A minibinder for an archaeal Longin domain

Target, an archaeal FUZ/MON1/HPS1 first Longin domain-containing protein: MAKLIQDIWIMADSGIVLFHRVFSQQIDAQLFGGLMTALSVFAEQLSKGGLTNFELSDKRFSVIKRNDLLFIANSSKNQKPKKVAQELDVITERFFELYNDDFMAHFNGNIKQFEAFEREIENSLEETKRKFQKAFW

Starting binder, 63 residues: MIIRITVEDKSNLRQFAREVKEKIGKDSKEVQRAIRRVYSALAEFLRETNQKPVDLILELRDN

In silico complex, binder last:
Amino acid sequence: MAKLIQDIWIMADSGIVLFHRVFSQQIDAQLFGGLMTALSVFAEQLSKGGLTNFELSDKRFSVIKRNDLLFIANSSKNQKPKKVAQELDVITERFFELYNDDFMAHFNGNIKQFEAFEREIENSLEETKRKFQKAFW
Amino acid sequence: MIIRITVEDKSNLRQFAREVKEKIGKDSKEVQRAIRRVYSALAEFLRETNQKPVDLILELRDN
């Protein structure tokens, strides 16, 4: 089991989800994106450093904002928050190695270009098990 | 810094805004609007996913 990170979202600050890899398809990606935009904007009104983690519905999420993108991953509450954040940071760095500044500056809005990223993060995702799908997550 | 939000009704929204003012000292119109947007977005999210009211716990980086 690739145990630290279960689901991944990468989204623009506009709320548009560029990439997601989730075990359950019960969550509308744009609905989640809208929630995350509201949370991120609110957090930045309160603290210059912004949102680093949140908990909702028995799930814990780690958040990294970099280059105007949000990287969000959920994990078990039993995982050490620092290790989850470190793993998400590795994924974030890998993302920008593949989709560098020139790529993002010329990005034409076609989010299918990010579909290949799933293979790059496969070893960080939890092993596929039907038991990890939930009604909500 | 840890902030807890429980999405149930409008009275919880007022209490949350008061807590933000008391704990953090912020009550500008921008903050109040952001609080309302979070509450609304969370309520819609819970409704669309058929979930009961829950606590939302946020952790912020102090800078």
């Amino acid at each position: 089991m690739a145990k630290l990170i279960q689901d991944i979202w990468i989204m623009a600050d506009s709320g548009i989800v560029l990439f997601h890899r989730v075990f359950s398809q019960q969550i509308d990606a744009q609905l989640f994106g809208g929630l995350m935009t509201a949370l991120s904007v609110f957090a930045e009104q309160l603290s210059k450093g912004g949102l680093t983690n949140f908990e909702l519905s028995d799930k814990r999420f780690s958040v990294i904002k970099r280059n105007d993108l949000l990287f969000i991953a959920n994990s078990s509450k039993n995982q050490k928050p620092k290790k989850v954040a470190q793993e998400l940071d590795v994924i974030t760095e890998r993302f920008f190695e593949l989709y560098n500044d020139d790529f993002m500056a010329h990005f034409n809005g076609n989010i299918k270009q990010f579909e290949a990223f799933e293979r790059e993060i496969e070893n960080s995702l939890e092993e596929t098990k039907r038991k990890f799908q939930k009604a909500f997550w | 810094m840890i902030i807890r939000i429980t999405v149930e009704d409008k009275s919880n929204l007022r209490q949350f805004a008061r807590e933000v003012k008391e704990k953090i000292g912020k009550d500008s119109k921008e903050v109040q609007r952001a609080i309302r947007r979070v509450y609304s977005a969370l309520a819609e999210f819970l409704r669309e996913t058929n979930q009961k009211p829950v606590d939302l716990i946020l952790e912020l980086r102090d800078n």

The site combines a helical face of the target, from Leu31 to Leu46, with the loop after it and a strand running from Thr52 to Leu56. The binder sets two helices against this face and pairs its second strand with the target's strand. All structures here are modeled, and all outcomes are predictions drawn from those models. Each variant is made from the working design, the best so far, and is compared with it.

1. Q: What do F45Y and R61K do to the starting binder?

A: They are predicted to be tolerated, and the working design stays. In the second helix, Tyr45 keeps the phenylalanine's contacts with target Ile27, Leu31, Leu35 and Leu56, losing only Phe32. In the terminal loop, Lys61 retains the hydrogen bonds to target Ser47 and Gly50. Both substitutions largely conserve the original chemistry.

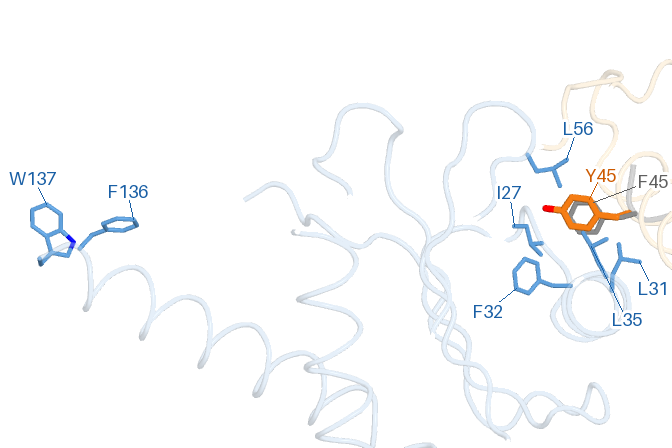
F45Y beside target Ile27, Leu31, Phe32, Leu35 and Leu56, with the old side chain gray, the new one orange and target residues blue, as in all close-ups. Here and below, any dashes link polar atoms that lie close in one sampled model; the text counts only contacts that most of the models share.

2. Q: How does a variant with A41W and Q51Y fare?

A: It ranks about level and is set aside. Trp41, in the second helix, reaches beyond target Leu35 to Leu31 and Gly34, while Tyr51, in the following loop, gives up a hydrogen bond to target Ser57. These effects may cancel, or both may be small.

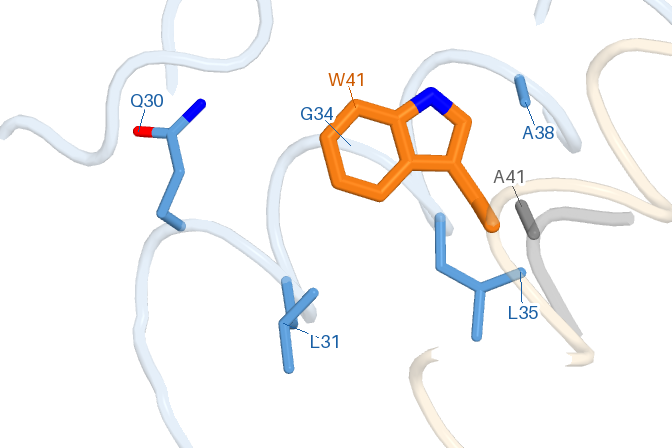
A41W with target Leu31, Gly34 and Leu35.

3. Q: What follows from F45R and E48M?

A: A predicted loss, so neither is kept. Of the five hydrophobic target residues that Phe45 touches, Arg45 holds only Leu56, and Met48 scarcely reaches target Leu31. Binder Leu42 also loses its contacts. A charge in this nonpolar patch is a plausible cause, though the substitutions are not separated.

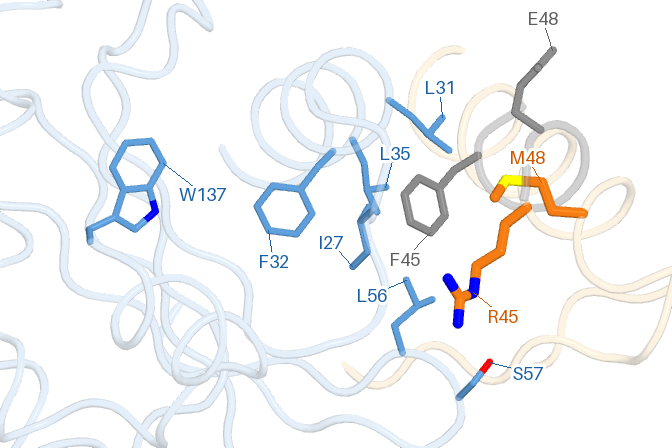
F45R and E48M with target Ile27, Leu31, Phe32, Leu35 and Leu56.

4. Q: Where do I3M and T49F leave the ranking?

A: The variant ranks lower and is dropped. Met3, in the first strand, now rests on target Leu46, and Phe49, at the end of the second helix, finds target Ile27. Both add packing, so the contacts do not explain the result.

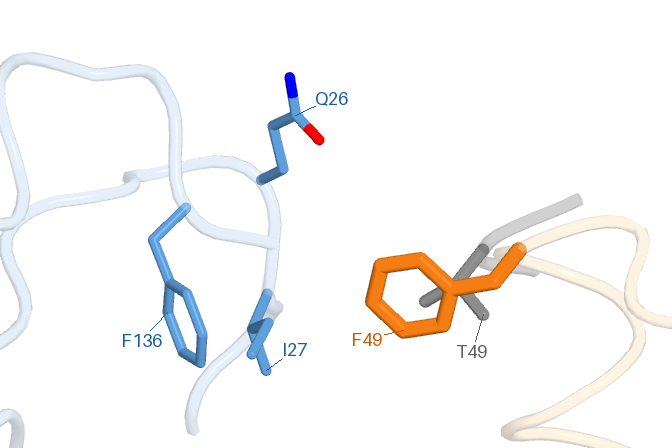
T49F near target Gln26, Ile27 and Phe136.

5. Q: What is the effect of V38I with D55F?

A: The pair is computed to be unfavorable and is discarded. Ile38, in the second helix, meets target Ala38, Leu39 and Phe42 just as valine does. Phe55, in the second strand, makes a backbone hydrogen bond to target Ser57, but its ring finds no partner. Crowding at 38 or an exposed ring at 55 could be responsible.

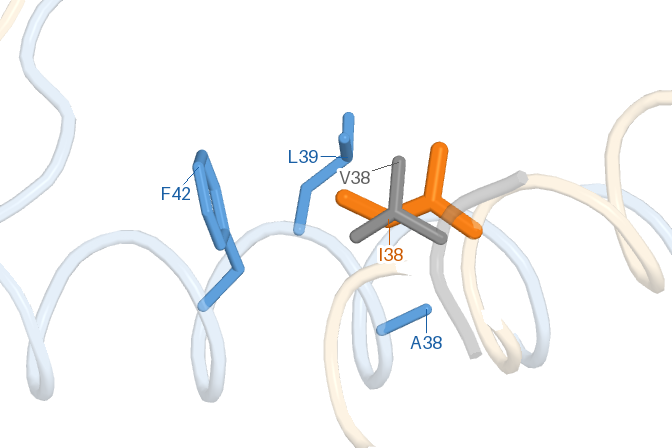
V38I against target Ala38, Leu39 and Phe42.

6. Q: What happens when F45Y is paired with Q51M?

A: Predicted binding is essentially unchanged, as is the working design. Tyr45 keeps all five of the phenylalanine's partners, while Met51 loses the hydrogen bond to target Ser57. Either aromatic ring appears to serve at 45.

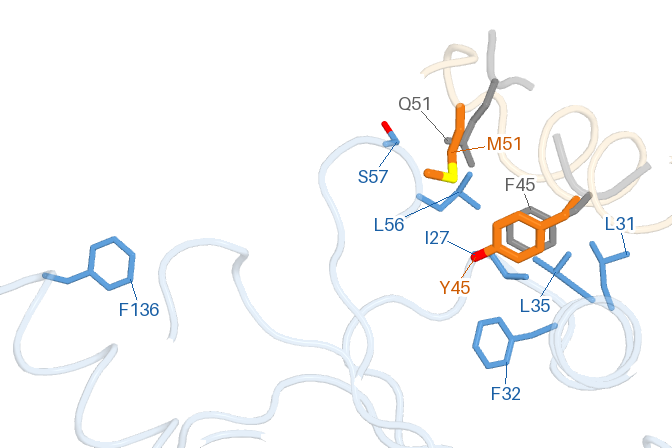
F45Y and Q51M with target Ile27, Leu31, Phe32, Leu35, Leu56 and Ser57.

7. Q: How do E44D and Q51I compare with the working design?

A: They rank about the same and are not adopted. The shorter Asp44, in the second helix, only grazes target Leu31, and Ile51 has no side-chain group to hydrogen bond with target Ser57. Three variants have now shed that bond without evident cost, suggesting it contributes little.

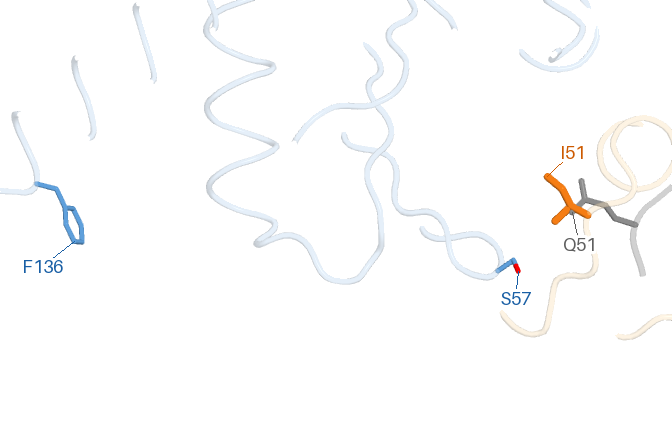
Q51I near target Ser57 and Phe136.

8. Q: What comes of V20I and I35Y?

A: The computed result is neutral, and the working design stands. Ile20, in the first helix, shifts its contact from target Phe42 to Leu46, while Tyr35, in the second, stays on Phe42. Both still cover nonpolar surface, which may be all that is needed there.

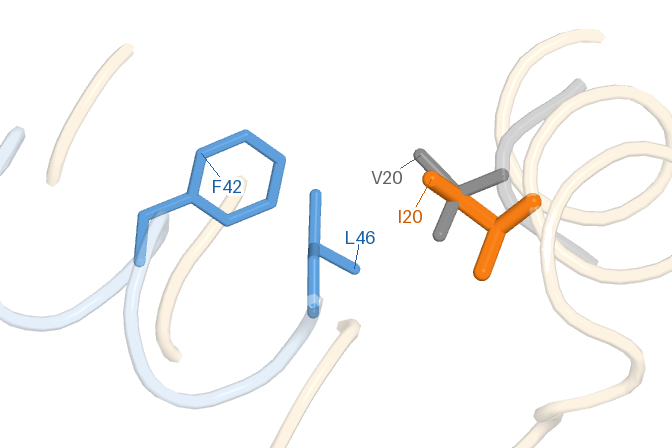
V20I with target Phe42 and Leu46.

9. Q: What do E48F and P53S bring?

A: A predicted gain, and this variant becomes the working design. Near the end of the second helix, Glu48 touches only target Leu31, whereas Phe48 covers Ile27 too, although binder Leu42 and Phe45 lose some contacts. Position 53, at the start of the second strand, has no steady target contact before or after. A ring plausibly suits the nonpolar patch better than a carboxylate, but replacing the proline could matter as well.

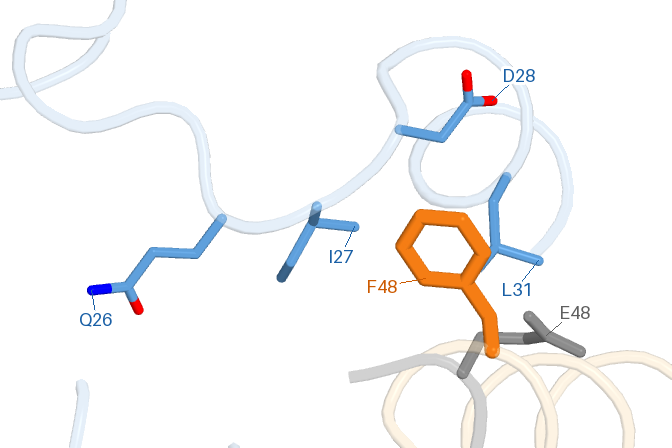
E48F with target Gln26, Ile27, Asp28 and Leu31.

10. Q: How does the new working design respond to I24L and R61Y?

A: The pair is predicted to diminish binding sharply and is rejected. Leu24, in the first helix, keeps target Leu46 but loses Phe42, and binder Leu58 parts from target Leu39. Tyr61 preserves the arginine's contacts. Looser hydrophobic packing may be the cause, though the tyrosine cannot be excluded.

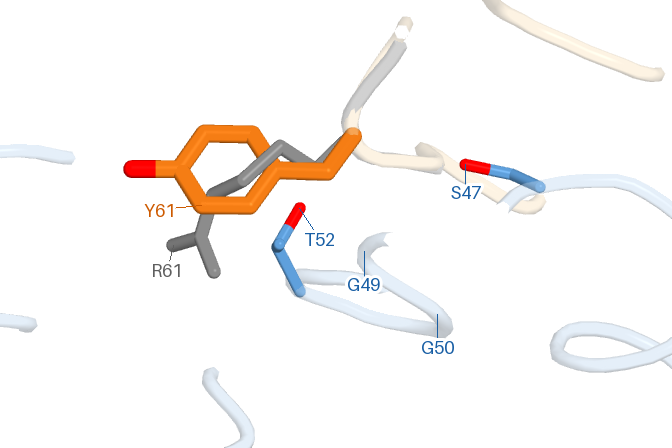
R61Y with target Ser47, Gly49, Gly50 and Thr52.

11. Q: What is the outcome of D9K with A43I?

A: The variant ranks higher, and both substitutions join the working design. Neither position 9, in a loop, nor 43, in the second helix, holds a steady target contact before or after. The interface offers no explanation; an effect on the binder's own fold or charge is possible.

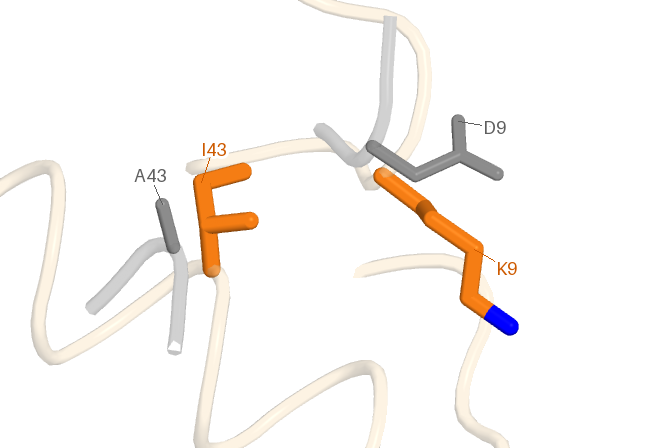
D9K and A43I, with no target residue close enough to be drawn.

12. Q: What do L56F and L58A do in the second strand?

A: They are predicted to be severely damaging and are not kept. Phe56 adds target Phe54 and Leu56 to its contact with Leu39, but Ala58 gives up the leucine's packing against target Leu39, Phe42 and Leu51. Shrinking 58 probably leaves a cavity, although the larger ring at 56 may also fit poorly.

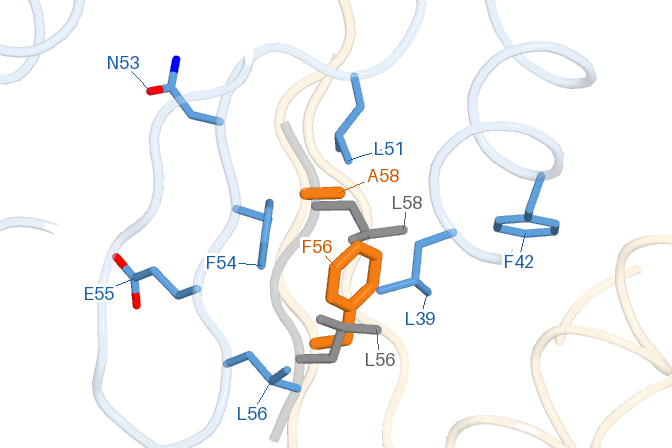
L56F and L58A with target Leu39, Phe42, Leu51, Phe54 and Leu56.

13. Q: How does L56S fare alongside D62Q?

A: The variant ranks lower, leaving the working design in place. Small, polar Ser56 all but loses target Leu39, while position 62, in the terminal loop, only brushes target Ser47 either way. Lost nonpolar packing is a reasonable reading, but D62Q may share the cost.

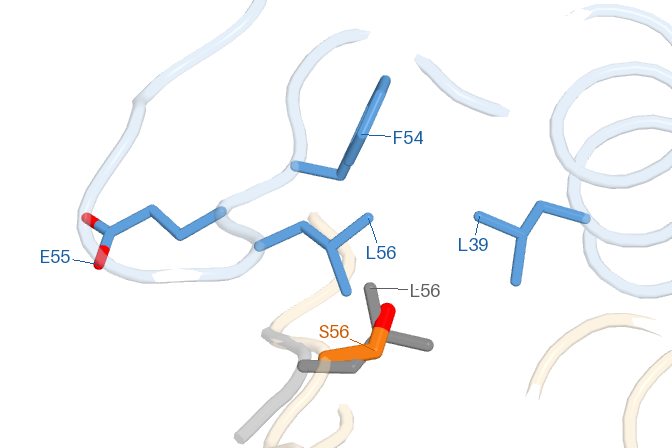
L56S with target Leu39, Phe54, Glu55 and Leu56.

14. Q: What if D62Q is combined with E59L?

A: This pair is computed to be unfavorable and is dropped. Leu59, in the second strand, keeps the backbone hydrogen bonds to target Thr52 and Asn53. It escapes the like charge of target Glu55 but forfeits the salt bridge to target Arg60. That bridge may be worth more than the repulsion costs, though D62Q, present in two losing variants, is also suspect.

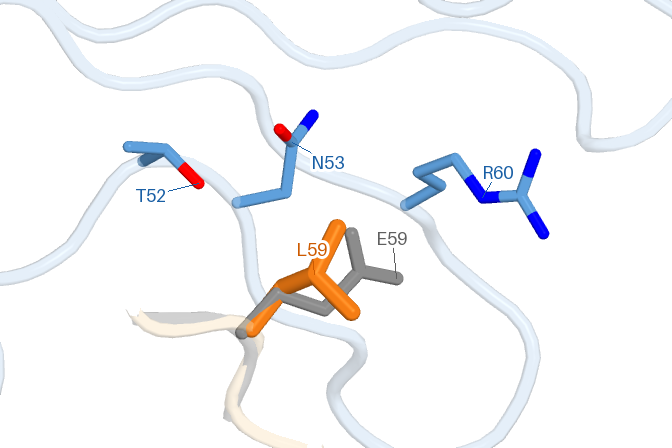
E59L with target Thr52, Asn53 and Arg60.

15. Q: What results from E44K and R61M?

A: They are predicted to be tolerated, and the working design is unchanged. Position 44 hardly touches target Leu31 with either charge. Met61 keeps the hydrogen bonds to target Ser47 and Gly50 and still lies against Gly49 and Thr52. Those bonds use the backbone, which may be why the positive charge seems dispensable.

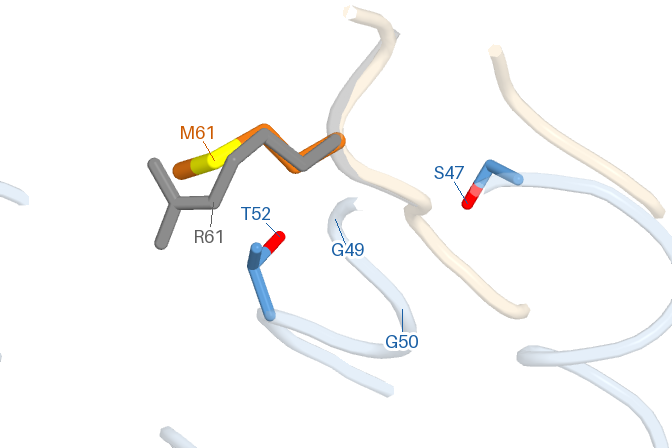
R61M with target Ser47, Gly49, Gly50 and Thr52.

16. Q: Where does a variant with F48D and L60I rank?

A: About level, so it is not carried forward. Asp48 loses target Ile27 but keeps Leu31 and hydrogen bonds to the backbone of target Asp28. Ile60, ending the second strand, holds target Ala43 and Leu46 while trading Ser47 and Leu51 for Gly50. A ring at 48 thus seems optional, perhaps because a hydrogen bond can stand in for it.

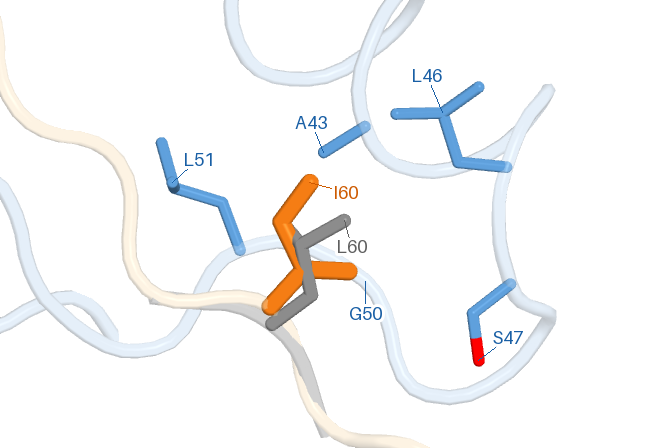
L60I with target Ala43, Leu46, Ser47, Gly50 and Leu51.

17. Q: What do A34M and D55V produce?

A: A large predicted loss, and both are discarded. Met34, in the second helix, extends from target Phe42 to Val41 and Gln45, but binder Ile35 loses Phe42. Val55 no longer makes the backbone hydrogen bond to target Ser57 that Asp55 has in the working design. Methionine may wedge the helices apart, or the aspartate may matter, since both variants replacing it rank lower.

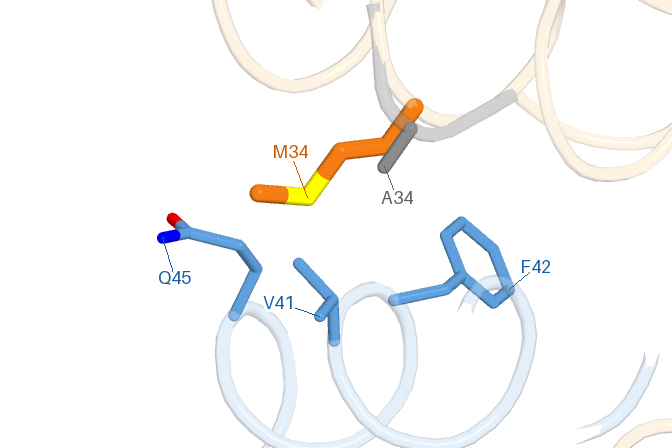
A34M with target Val41, Phe42 and Gln45.

18. Q: What is the effect of A41L with L60M?

A: The variant ranks far lower and is rejected. Leu41 stays on target Leu35, but Met60 loses target Ala43 and Leu51, and binder Ile24 slips off Phe42. Since tryptophan is tolerated at 41, the likelier cause is that unbranched methionine fills the space at 60 less well than leucine or isoleucine.

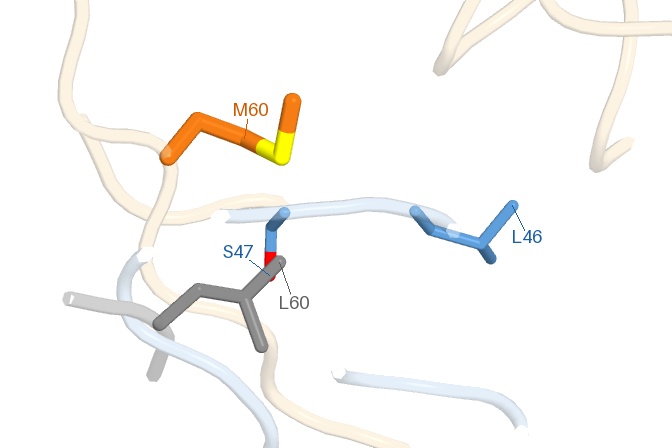
L60M with target Leu46 and Ser47, the old binder overlaid on the new pose.

19. Q: How do F45Q and L60E affect the design?

A: They are predicted to be strongly damaging, and the working design stands. Gln45 loses target Ile27 and Leu31, keeping only Leu56. Glu60 hydrogen bonds to target Ser47 but leaves Ala43 and Leu51, and binder Arg61 loses its own bond to Ser47. Both put polar groups on nonpolar surface, so either or both could be responsible.

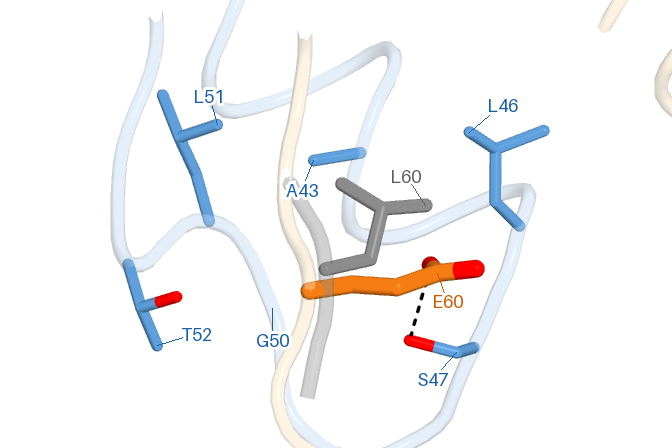
L60E with target Ala43, Leu46, Ser47 and Leu51.

The best design is variant 11, which carries D9K, A43I, E48F and P53S and ranks far higher than the start, with a confidently predicted interface.

Final binder: MIIRITVEKKSNLRQFAREVKEKIGKDSKEVQRAIRRVYSALIEFLRFTNQKSVDLILELRDN

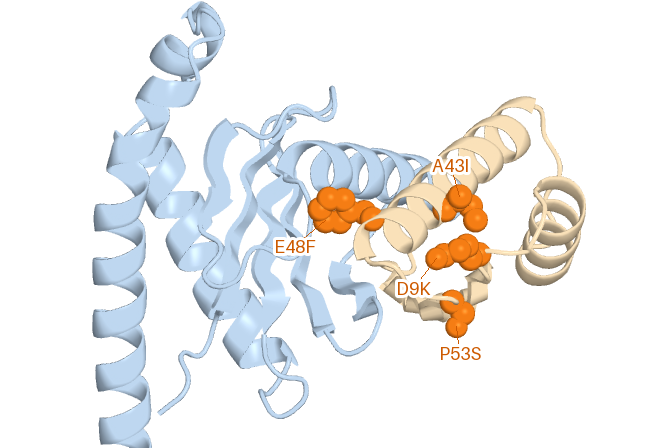
The final complex, with the target pale blue, the binder pale orange and the side chains that differ from the start as orange spheres.

What this target appears to want is close nonpolar packing beside a paired strand, though every variant holds two substitutions and individual roles are inferred. The predictions favor Phe or Tyr at binder position 45, facing target Ile27, Leu31 and Leu56; leucines at 56 and 58, over target Leu39 and Phe42; and Leu or Ile at 60, against target Ala43 and Leu46. They also favor retaining binder Ile24, Ala34 and Val38 around target Phe42. Binder residues 55 to 61 supply backbone hydrogen bonds, with Asp55 and Asp62 worth keeping and Glu59 pairing with target Arg60.

Phe48 with Ser53, and Lys9 with Ile43, are predicted to be advantageous as pairs, although aspartate also serves at 48. Binder positions 44 and 51 accept varied side chains, and 61 accepts Arg, Lys or Met. The predictions argue against Arg or Gln at 45, Met or Glu at 60, small residues at 56 or 58, and added bulk chosen only because it touches more of the target.